# Side-chain changes in an antibody Fv against a Peptoniphilus thioredoxin

The target is a Peptoniphilus protein annotated as a thiol-disulfide isomerase and thioredoxin, possibly one domain of it. The site spans two helices, adjacent strands and an intervening loop.

Target sequence: MRNLQKIESFILENKYVLLYFGTETCSVCHGLKPQVQKLLSEYPMIKEKFIWVDDISEIRGQFQLFTFPVLIMYVEGKEFFRMARFVPIVELKEKLDRIMELSN

Starting Fv: VH: QVQLLESGGKLVKPGGSLRLSCAASGFTFSDYLMIWIRQAPGKGLEWISYIELGGGNTIYADSLMGRFTISRDNAKNSLYLQMNSLRTEDTAVYYCARFALIPAGPGNVTFLYDHWGQGTLVTVSS VL: DIVMTQSPLSLPVTPGEPASISCRSSQSVRTFLGKQLLEWYLQKPGQSPQLLIYLASNRFSGVPDRFSGSGSGTDFTLKISRVEAEDAGVYYCMQSLSNKATFGGGTKVEIK

Structure prediction before any mutation:
Amino acid sequence: MRNLQKIESFILENKYVLLYFGTETCSVCHGLKPQVQKLLSEYPMIKEKFIWVDDISEIRGQFQLFTFPVLIMYVEGKEFFRMARFVPIVELKEKLDRIMELSN
Amino acid sequence: QVQLLESGGKLVKPGGSLRLSCAASGFTFSDYLMIWIRQAPGKGLEWISYIELGGGNTIYADSLMGRFTISRDNAKNSLYLQMNSLRTEDTAVYYCARFALIPAGPGNVTFLYDHWGQGTLVTVSS
Amino acid sequence: DIVMTQSPLSLPVTPGEPASISCRSSQSVRTFLGKQLLEWYLQKPGQSPQLLIYLASNRFSGVPDRFSGSGSGTDFTLKISRVEAEDAGVYYCMQSLSNKATFGGGTKVEIK
């Protein structure tokens, strides 16, 4: 993904956004993606986008991506949390549930 | 309790090689990105390199011209900098630093160099 | 690379007086979502650098209220409202937007 403006618009136009960053060569990134997709099916209010970045993409600096995978949760355009490298699905679910509780 | 201690700095002739070490304690070393930063005598700070948690991704300042290699041994809680083809302009105090995610609330999540070592002096002179 | 330019290079200050340090970047250090990836460090004589301000305006843990940061995009300021003797040292700004962080040249604050 090279179009930062599209990603920015996605984050700003939706109340709840989860971004998933990976690279083509990251096998953990490919293996984790379906688990995240399955979890997010329980949260239809969260809009997700899966983004594969190359080595020199300016996306890495804009989103401070120093290892992979990275999951970043935005609420009303603000980063609430991120998880990087090791992403236990149970921990991700707990963080998402906490955000849904605080938003009510 | 976070402690970072650099070692290995000494006087080396131009063209020589030197390996610096940074011993970490008081935290789970394998959970953190690590960096090297140097400071020539009487000069400012210069970022050199970082290394990710598992050691697979590394980035270097262009000024190093491929002469330095960052590495880590998570089992030994140690960070390394292998310096080859040393030049007089490489004379500096070399610091290691921990590069940490700081979850300071909505909109304030970022990575910071939150702890620095004391530095080790490398002198490259004839 | 993003070039960081600080002024002044040297700043003698009478204790109790305010101090102001400028940092300018060759290009914006603001992310598309509005984070100002700009930090301030203090290196006291004989010590390693210590973090003062992050994201342009947030004080790091343990940093006194007399330190404040402001600015956006390419123009940033660090202010010390009432300088104390322990504030002597060299102050550096740093950008972290690019894959390769860069520091300003430093501002030496001397207590007179």

All structures and changes in binding described here are computed, not measured. Numbering is sequential along each chain. Antibody residues are labelled heavy or light, and unlabelled residues belong to the target. Each variant is built on and compared with the reference, the best design up to that point.

## The Glu79 strand and Gln64

Variant 1 changes heavy valine 109 to isoleucine and light serine 96 to arginine. The valine, in CDR-H3, rests against Glu79, while the serine, in CDR-L3, has no stable contact. In simulations of the complex, this variant is predicted to bind more favorably than the starting design, and it becomes the reference. Heavy Ile109 also reaches Phe80, and light Arg96 hydrogen-bonds to Gln64 through both backbone and side chain. Either the added hydrophobic contact or the new bonds could account for the gain.

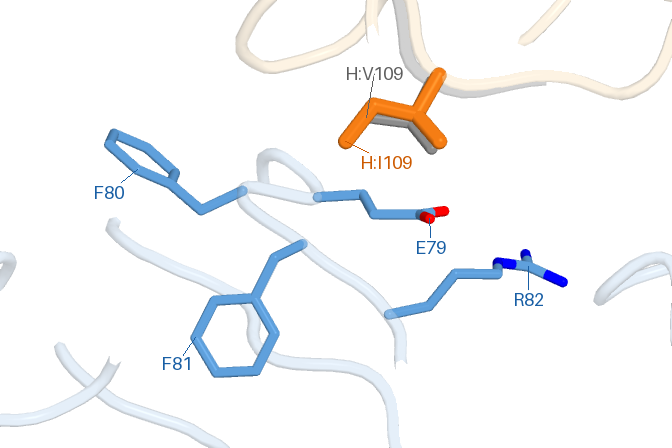
Heavy valine 109 to isoleucine beside Glu79, Phe80, Phe81 and Arg82, with the old side chain gray, the new one orange and target residues blue. Here and below, any dashes link polar atoms that lie close in one sampled model; the text follows the consensus of the predictions, so the two can differ.

Variant 2 changes heavy proline 106 to alanine and light lysine 35 to valine. The proline, in CDR-H3, lies on Phe80, and the lysine, in CDR-L1, forms a salt bridge with Glu79 close to the like-charged Arg82. The changes are predicted to destabilize the complex greatly. The alanine only grazes Glu79, the valine finds no partner, and heavy Ile109 shifts from Phe80 toward Arg82. Losing the salt bridge and the cover over Phe80 probably outweighs any relief from repulsion.

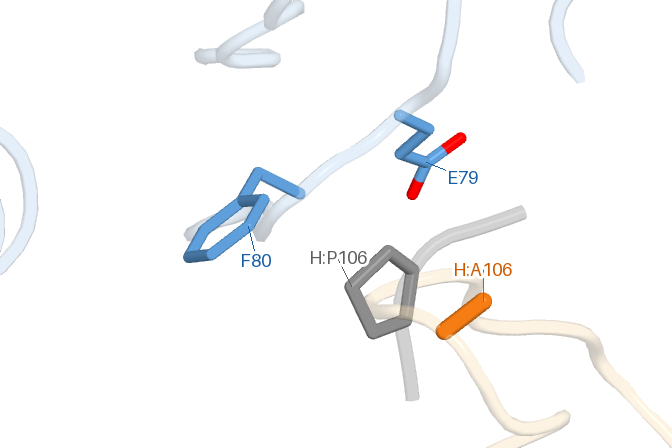
Heavy proline 106 to alanine, with Glu79 and Phe80.

## The helical face and its neighboring loop

Variant 3 changes heavy phenylalanine 111 to tyrosine and light phenylalanine 32 to arginine. The heavy ring, in CDR-H3, contacts Phe66 and Arg82. The light ring, in CDR-L1, covers Met1, Leu4 and Glu8, with its backbone hydrogen-bonded to Gln62. Predicted affinity stands above that of the reference, and both changes are carried forward. Heavy Tyr111 retains only Phe66. Light Arg32 keeps the backbone bond, lies along Leu4 and Gln62, and forms a salt bridge with Glu8. Nearby, heavy Ile109 gains Phe81 and light Leu33 gains Phe63. Arginine's long stem and charged tip plausibly suit this partly greasy, partly acidic surface, though neither change is tested alone.

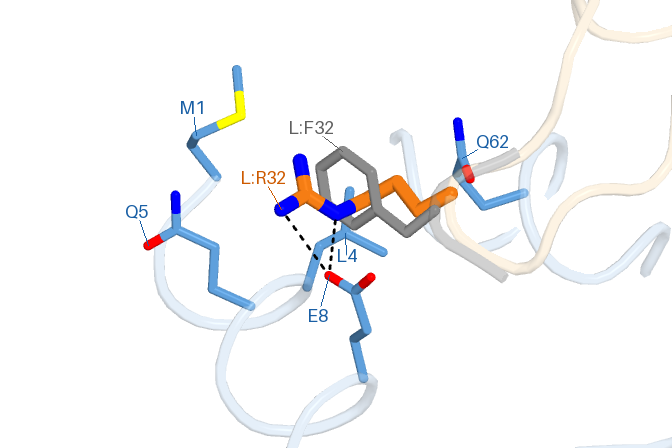
Light phenylalanine 32 to arginine, with Met1, Leu4, Glu8 and Gln62.

Variant 4 changes heavy asparagine 57 to glycine and light threonine 31 to isoleucine. The asparagine, in CDR-H2, brushes Arg60 and Phe66, and the threonine, in CDR-L1, sits against Gln62. The modelled variant binds less favorably than the reference. Isoleucine still meets Gln62, glycine makes no lasting contact, and light Leu33 loses Phe63. These small differences do not clearly explain the result.

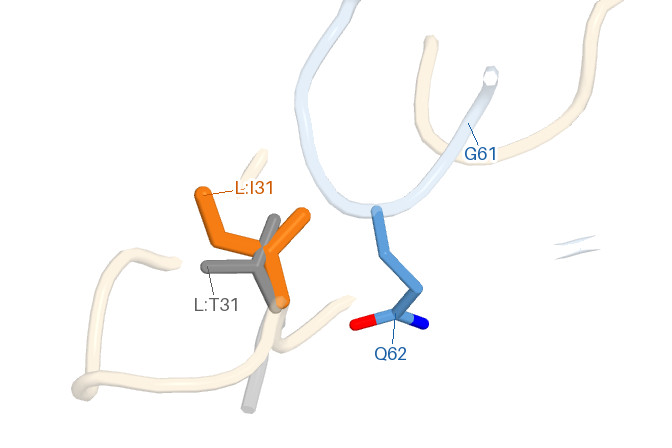
Light threonine 31 to isoleucine, with Gly61 and Gln62.

Variant 5 changes heavy isoleucine 109 to threonine and light arginine 32 to serine. The isoleucine spans the strand from Glu79 to Arg82, and the arginine contacts Leu4, Glu8 and Gln62. The computed effect is to destabilize the complex. Threonine makes only glancing contact with Glu79 and Arg82. Serine hydrogen-bonds to Glu8 and Gln62 but loses Leu4 and the salt bridge. Both smaller, polar side chains leave hydrophobic surface uncovered, a likely cost.

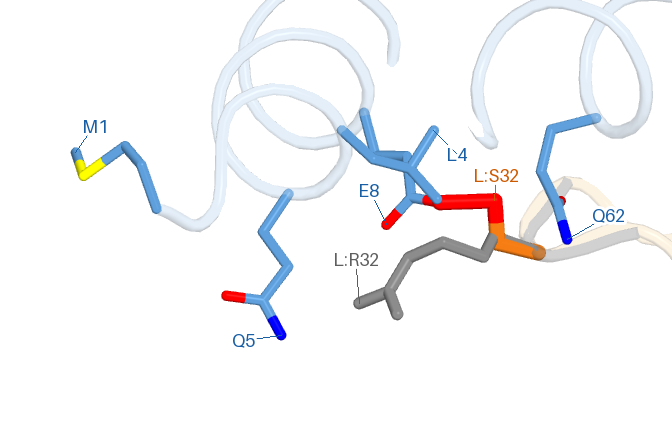
Light arginine 32 to serine, with Leu4, Glu8 and Gln62.

Variant 6 changes heavy tyrosine 50 to asparagine and light arginine 32 to tyrosine. Heavy Tyr50, in CDR-H2, leans on Phe66 and hydrogen-bonds to its backbone, while the arginine pairs with Glu8. Expected affinity is about level with that of the reference, which is retained. The asparagine scarcely reaches Phe66, and light Tyr32 preserves the packing and backbone bond without a salt bridge. New hydrogen bonds, from heavy Thr110 to Gln64 and from light Asn99 to the Arg60 backbone, may offset the losses.

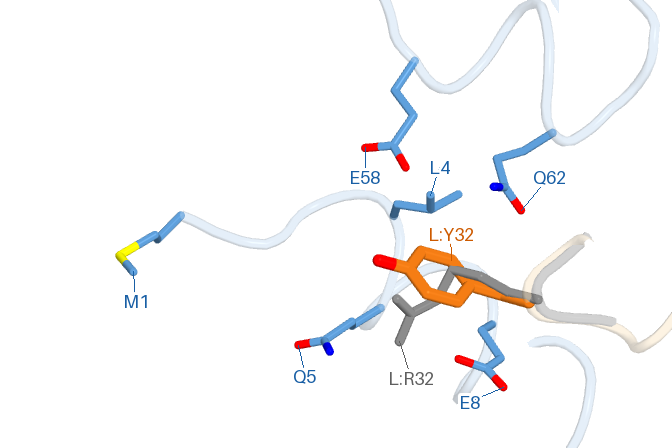
Light arginine 32 to tyrosine, with Leu4, Glu8 and Gln62.

## The perimeter of the site

Variant 7 changes heavy proline 106 to histidine and light asparagine 99 to tryptophan. The proline contacts Lys78 and Phe80, and the asparagine, in CDR-L3, skims Arg60 and Gly61. In simulations, the variant is predicted to bind far less favorably than the reference. Histidine keeps only Phe80, and tryptophan settles against Arg60 and Phe66. The contacts alone do not explain so large a loss, but proline may be needed to shape CDR-H3, or the indole may crowd the target loop.

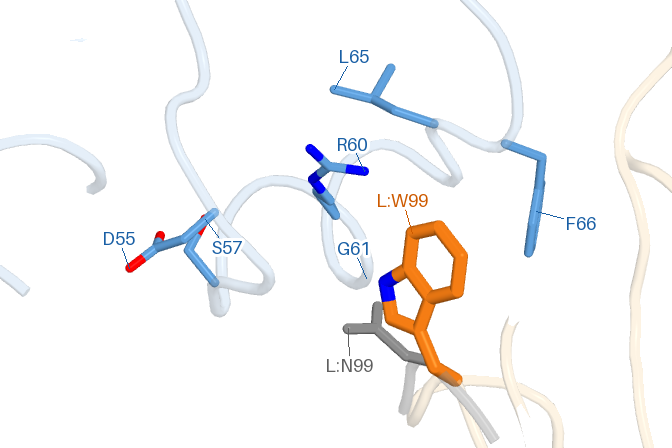
Light asparagine 99 to tryptophan, with Arg60, Gly61, Leu65 and Phe66.

Variant 8 changes heavy glutamate 52 to histidine and light lysine 35 to tyrosine. The glutamate, in CDR-H2, hydrogen-bonds to Thr67, and the lysine pairs with Glu79. The changes are predicted to destabilize the complex severely. No reliable binding mode emerges, so new contacts cannot be assigned. Replacing two charged, bond-forming side chains with rings may remove anchors on separate parts of the site.

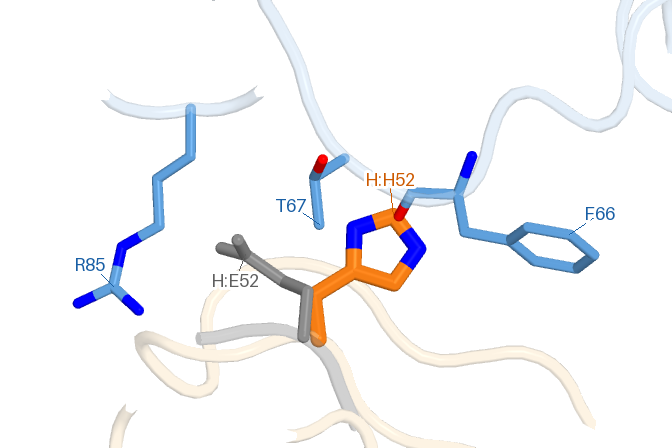
Heavy glutamate 52 to histidine, with Phe66, Thr67 and Arg85.

Variant 9 changes heavy threonine 58 to lysine and light arginine 32 to phenylalanine. The threonine, in CDR-H2, has no regular partner, while the arginine contacts Leu4, Glu8 and Gln62. Computed affinity is roughly level with that of the reference, which stays in place. The lysine also remains unengaged. The ring keeps the packing and backbone bond and adds Phe63, which light Leu33 loses. With variant 6, this suggests that bulk at light position 32 can substitute for charge.

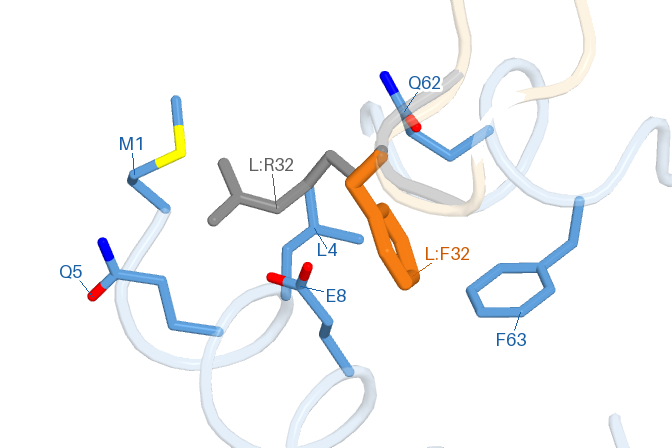
Light arginine 32 to phenylalanine, with Leu4, Glu8, Gln62 and Phe63.

## The Phe66 loop and the patches flanking it

Variant 10 changes heavy tyrosine 50 to lysine and heavy tyrosine 111 to leucine. Both rings lie against Phe66, and heavy Tyr50 also bonds to its backbone. The modelled variant binds much less favorably than the reference, and its placement on the target is uncertain. A charge beside Phe66, the loss of the ring at heavy position 111, or both may be responsible.

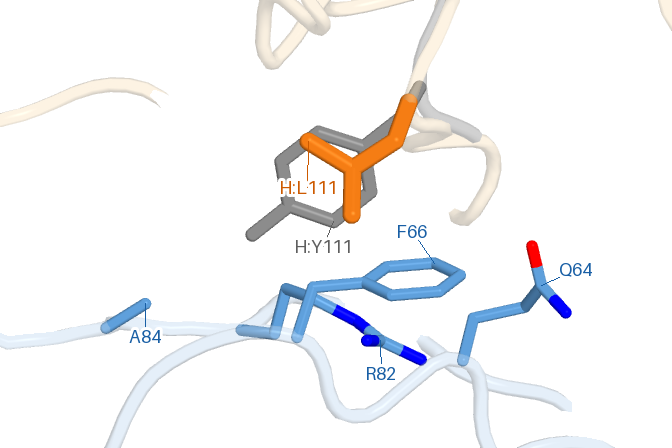
Heavy tyrosine 111 to leucine, with Gln64, Phe66, Arg82 and Ala84.

Variant 11 changes heavy phenylalanine 99 to tyrosine and light leucine 37 to valine. The phenylalanine, in CDR-H3, contacts Phe66, and the leucine, in CDR-L1, contacts Gln64. The predicted result is a greatly destabilized complex. Both replacements keep their partners, although heavy Tyr50 loses its hydrogen bond and heavy Pro106 leaves Lys78. This hardly accounts for the size of the loss, which may reflect a poorly accommodated hydroxyl or looser packing at Gln64.

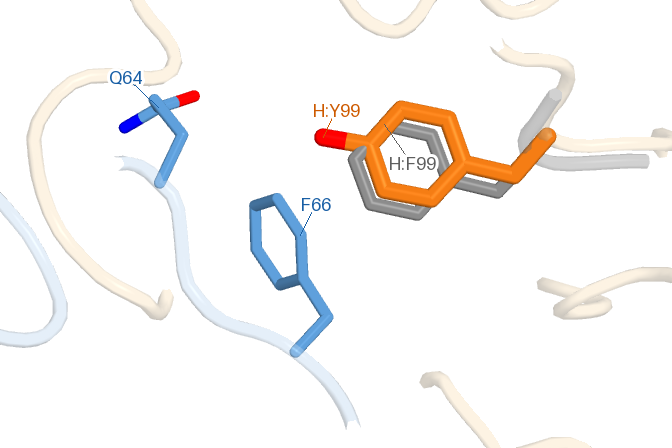
Heavy phenylalanine 99 to tyrosine, with Gln64 and Phe66.

Variant 12 changes heavy leucine 53 to glycine and light leucine 37 to serine. The heavy leucine, in CDR-H2, rests on Arg85, and the light one on Gln64. Expected affinity stands far below that of the reference, with no dependable model of the complex. Even polar target residues have carbon stems to pack against, and glycine and serine are probably too small to reach them.

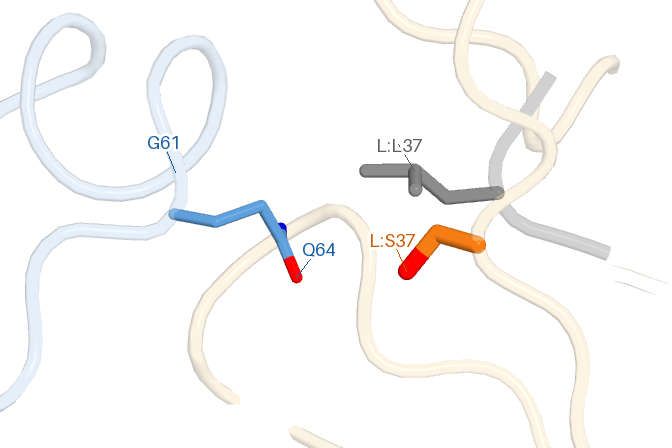
Light leucine 37 to serine, with Gly61 and Gln64.

Variant 13 changes heavy proline 106 to serine and light leucine 33 to valine. The proline contacts Lys78 and Phe80, and the leucine, in CDR-L1, fits among Ile11, Leu12, Phe63 and Tyr74. In simulations, the variant is predicted to bind far less favorably than the reference. Serine loses steady contact, valine reaches only Phe63, and the main-chain hydrogen bond between heavy Gly107 and Glu79 disappears. Valine seems too short for this hydrophobic patch, and serine may loosen CDR-H3.

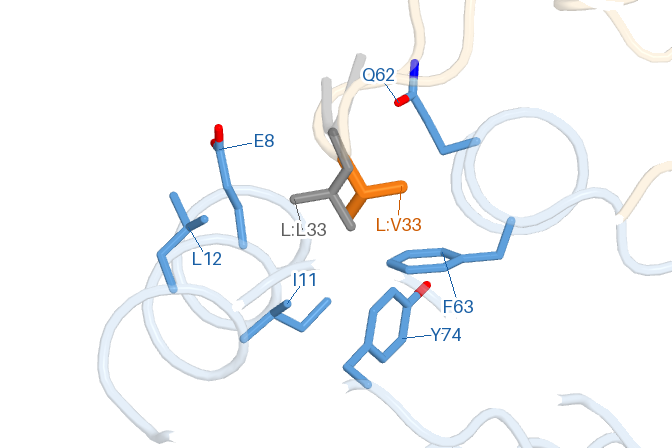
Light leucine 33 to valine, with Ile11, Leu12, Phe63 and Tyr74.

Variant 14 changes heavy leucine 33 to valine and heavy leucine 101 to lysine. The first, in CDR-H1, touches Phe66, and the second, in CDR-H3, lies along Arg82. The changes are computed to destabilize the complex severely, leaving no well-defined arrangement. Lysine would put a positive charge beside Arg82, and valine may fall short of Phe66.

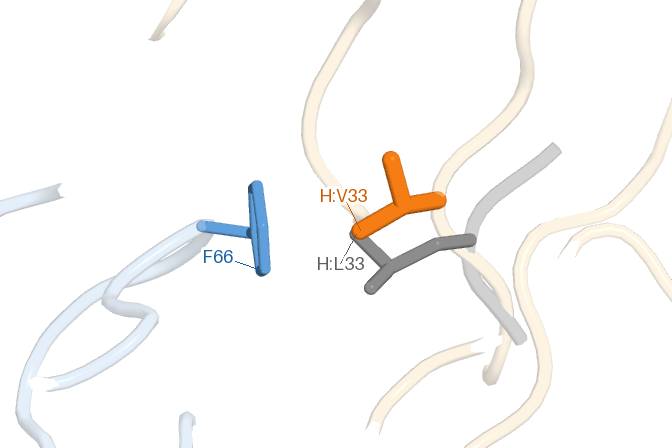
Heavy leucine 33 to valine, with Phe66.

Variant 15 changes heavy leucine 33 to phenylalanine and heavy leucine 53 to tryptophan. These leucines contact Phe66 and Arg85, respectively. Predicted affinity is about level with that of the reference, and neither change is adopted. Both rings keep those partners and add Thr67, and the tryptophan also reaches Ala84. This edge apparently has room for larger side chains, without a net benefit.

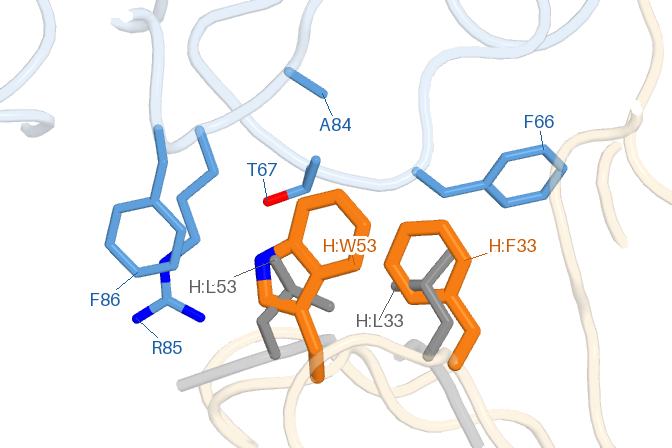
Heavy leucine 53 to tryptophan and heavy leucine 33 to phenylalanine, with Phe66, Thr67, Ala84 and Arg85.

Variant 16 changes heavy tyrosine 111 to serine and light asparagine 99 to tyrosine. The tyrosine sits on Phe66, and the asparagine lightly touches Arg60 and Gly61. The modelled variant binds far less favorably than the reference and cannot be placed with confidence. It echoes both the ring removed from heavy position 111 in variant 10 and the ring added at light position 99 in variant 7, so either could be the cause.

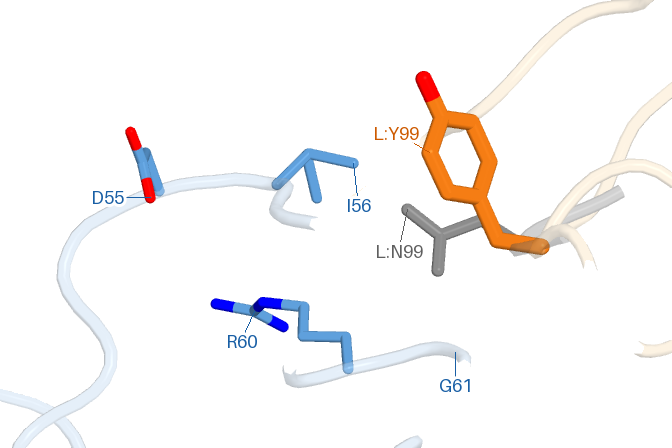
Light asparagine 99 to tyrosine, with Asp55, Ile56, Arg60 and Gly61.

Variant 17 changes heavy tyrosine 50 to threonine and heavy threonine 110 to valine. The tyrosine packs against Phe66 and bonds to its backbone, while the threonine, in CDR-H3, has no persistent contact. The changes are predicted to stabilize the complex, and the variant becomes the reference. Heavy Thr50 still touches Phe66, and heavy Val110 stays unengaged. Heavy Ile59 and light Asn99 now meet Phe66, and the latter hydrogen-bonds to the backbones of Arg60 and Leu65, while light Arg96 loses its backbone bond to Gln64. A smaller neutral residue at heavy position 50 may let its neighbors close around the loop, though the valine could also contribute.

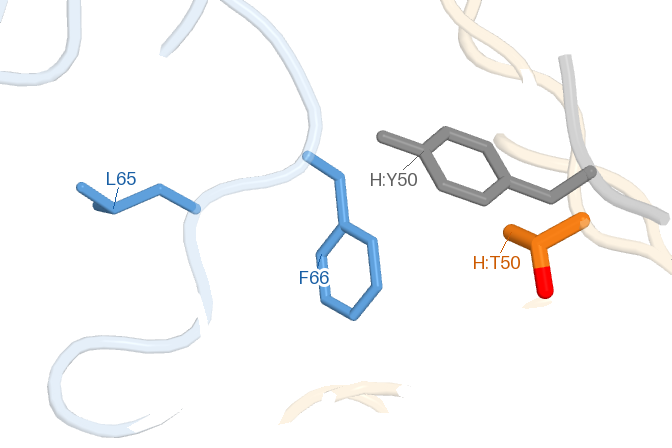
Heavy tyrosine 50 to threonine, with Leu65 and Phe66.

## The complete interface

Variant 17 is the best design overall, with a confidently modelled interface and far better predicted binding than the starting Fv. It carries heavy Thr50, Ile109, Val110 and Tyr111, and light Arg32 and Arg96.

Final Fv: VH: QVQLLESGGKLVKPGGSLRLSCAASGFTFSDYLMIWIRQAPGKGLEWISTIELGGGNTIYADSLMGRFTISRDNAKNSLYLQMNSLRTEDTAVYYCARFALIPAGPGNIVYLYDHWGQGTLVTVSS VL: DIVMTQSPLSLPVTPGEPASISCRSSQSVRTRLGKQLLEWYLQKPGQSPQLLIYLASNRFSGVPDRFSGSGSGTDFTLKISRVEAEDAGVYYCMQRLSNKATFGGGTKVEIK

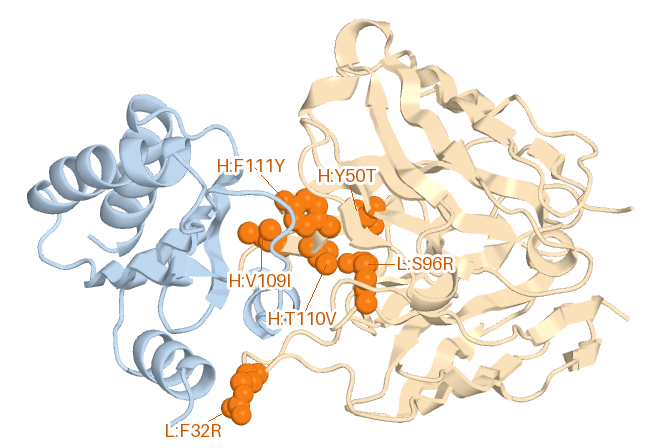
The whole final complex, with the target pale blue, the antibody pale orange and side chains that differ from the start as orange spheres.

Because the changes come in pairs, preferences at single positions are inferences. Around Phe66, the predictions favor a largely nonpolar enclosure: heavy Leu33, Ile59 and Phe99, an aromatic ring at heavy position 111 and a compact threonine at heavy position 50. Heavy Glu52 and light Asn99 supply hydrogen bonds beside it.

Along the strand, they favor heavy Pro106 and Ile109 over Phe80, the main-chain bond from heavy Gly107 to Glu79, and light Lys35 opposite that glutamate. On the helices, they favor a long or aromatic residue at light position 32 and leucine at light position 33. Leucines at heavy positions 53 and 101 and light position 37 suit Arg85, Arg82 and Gln64, respectively.

The predictions disfavor shortening these leucines, replacing heavy Pro106 or light Lys35, adding a hydroxyl to heavy Phe99, placing a ring at light position 99, and introducing lysine at heavy positions 50 or 101.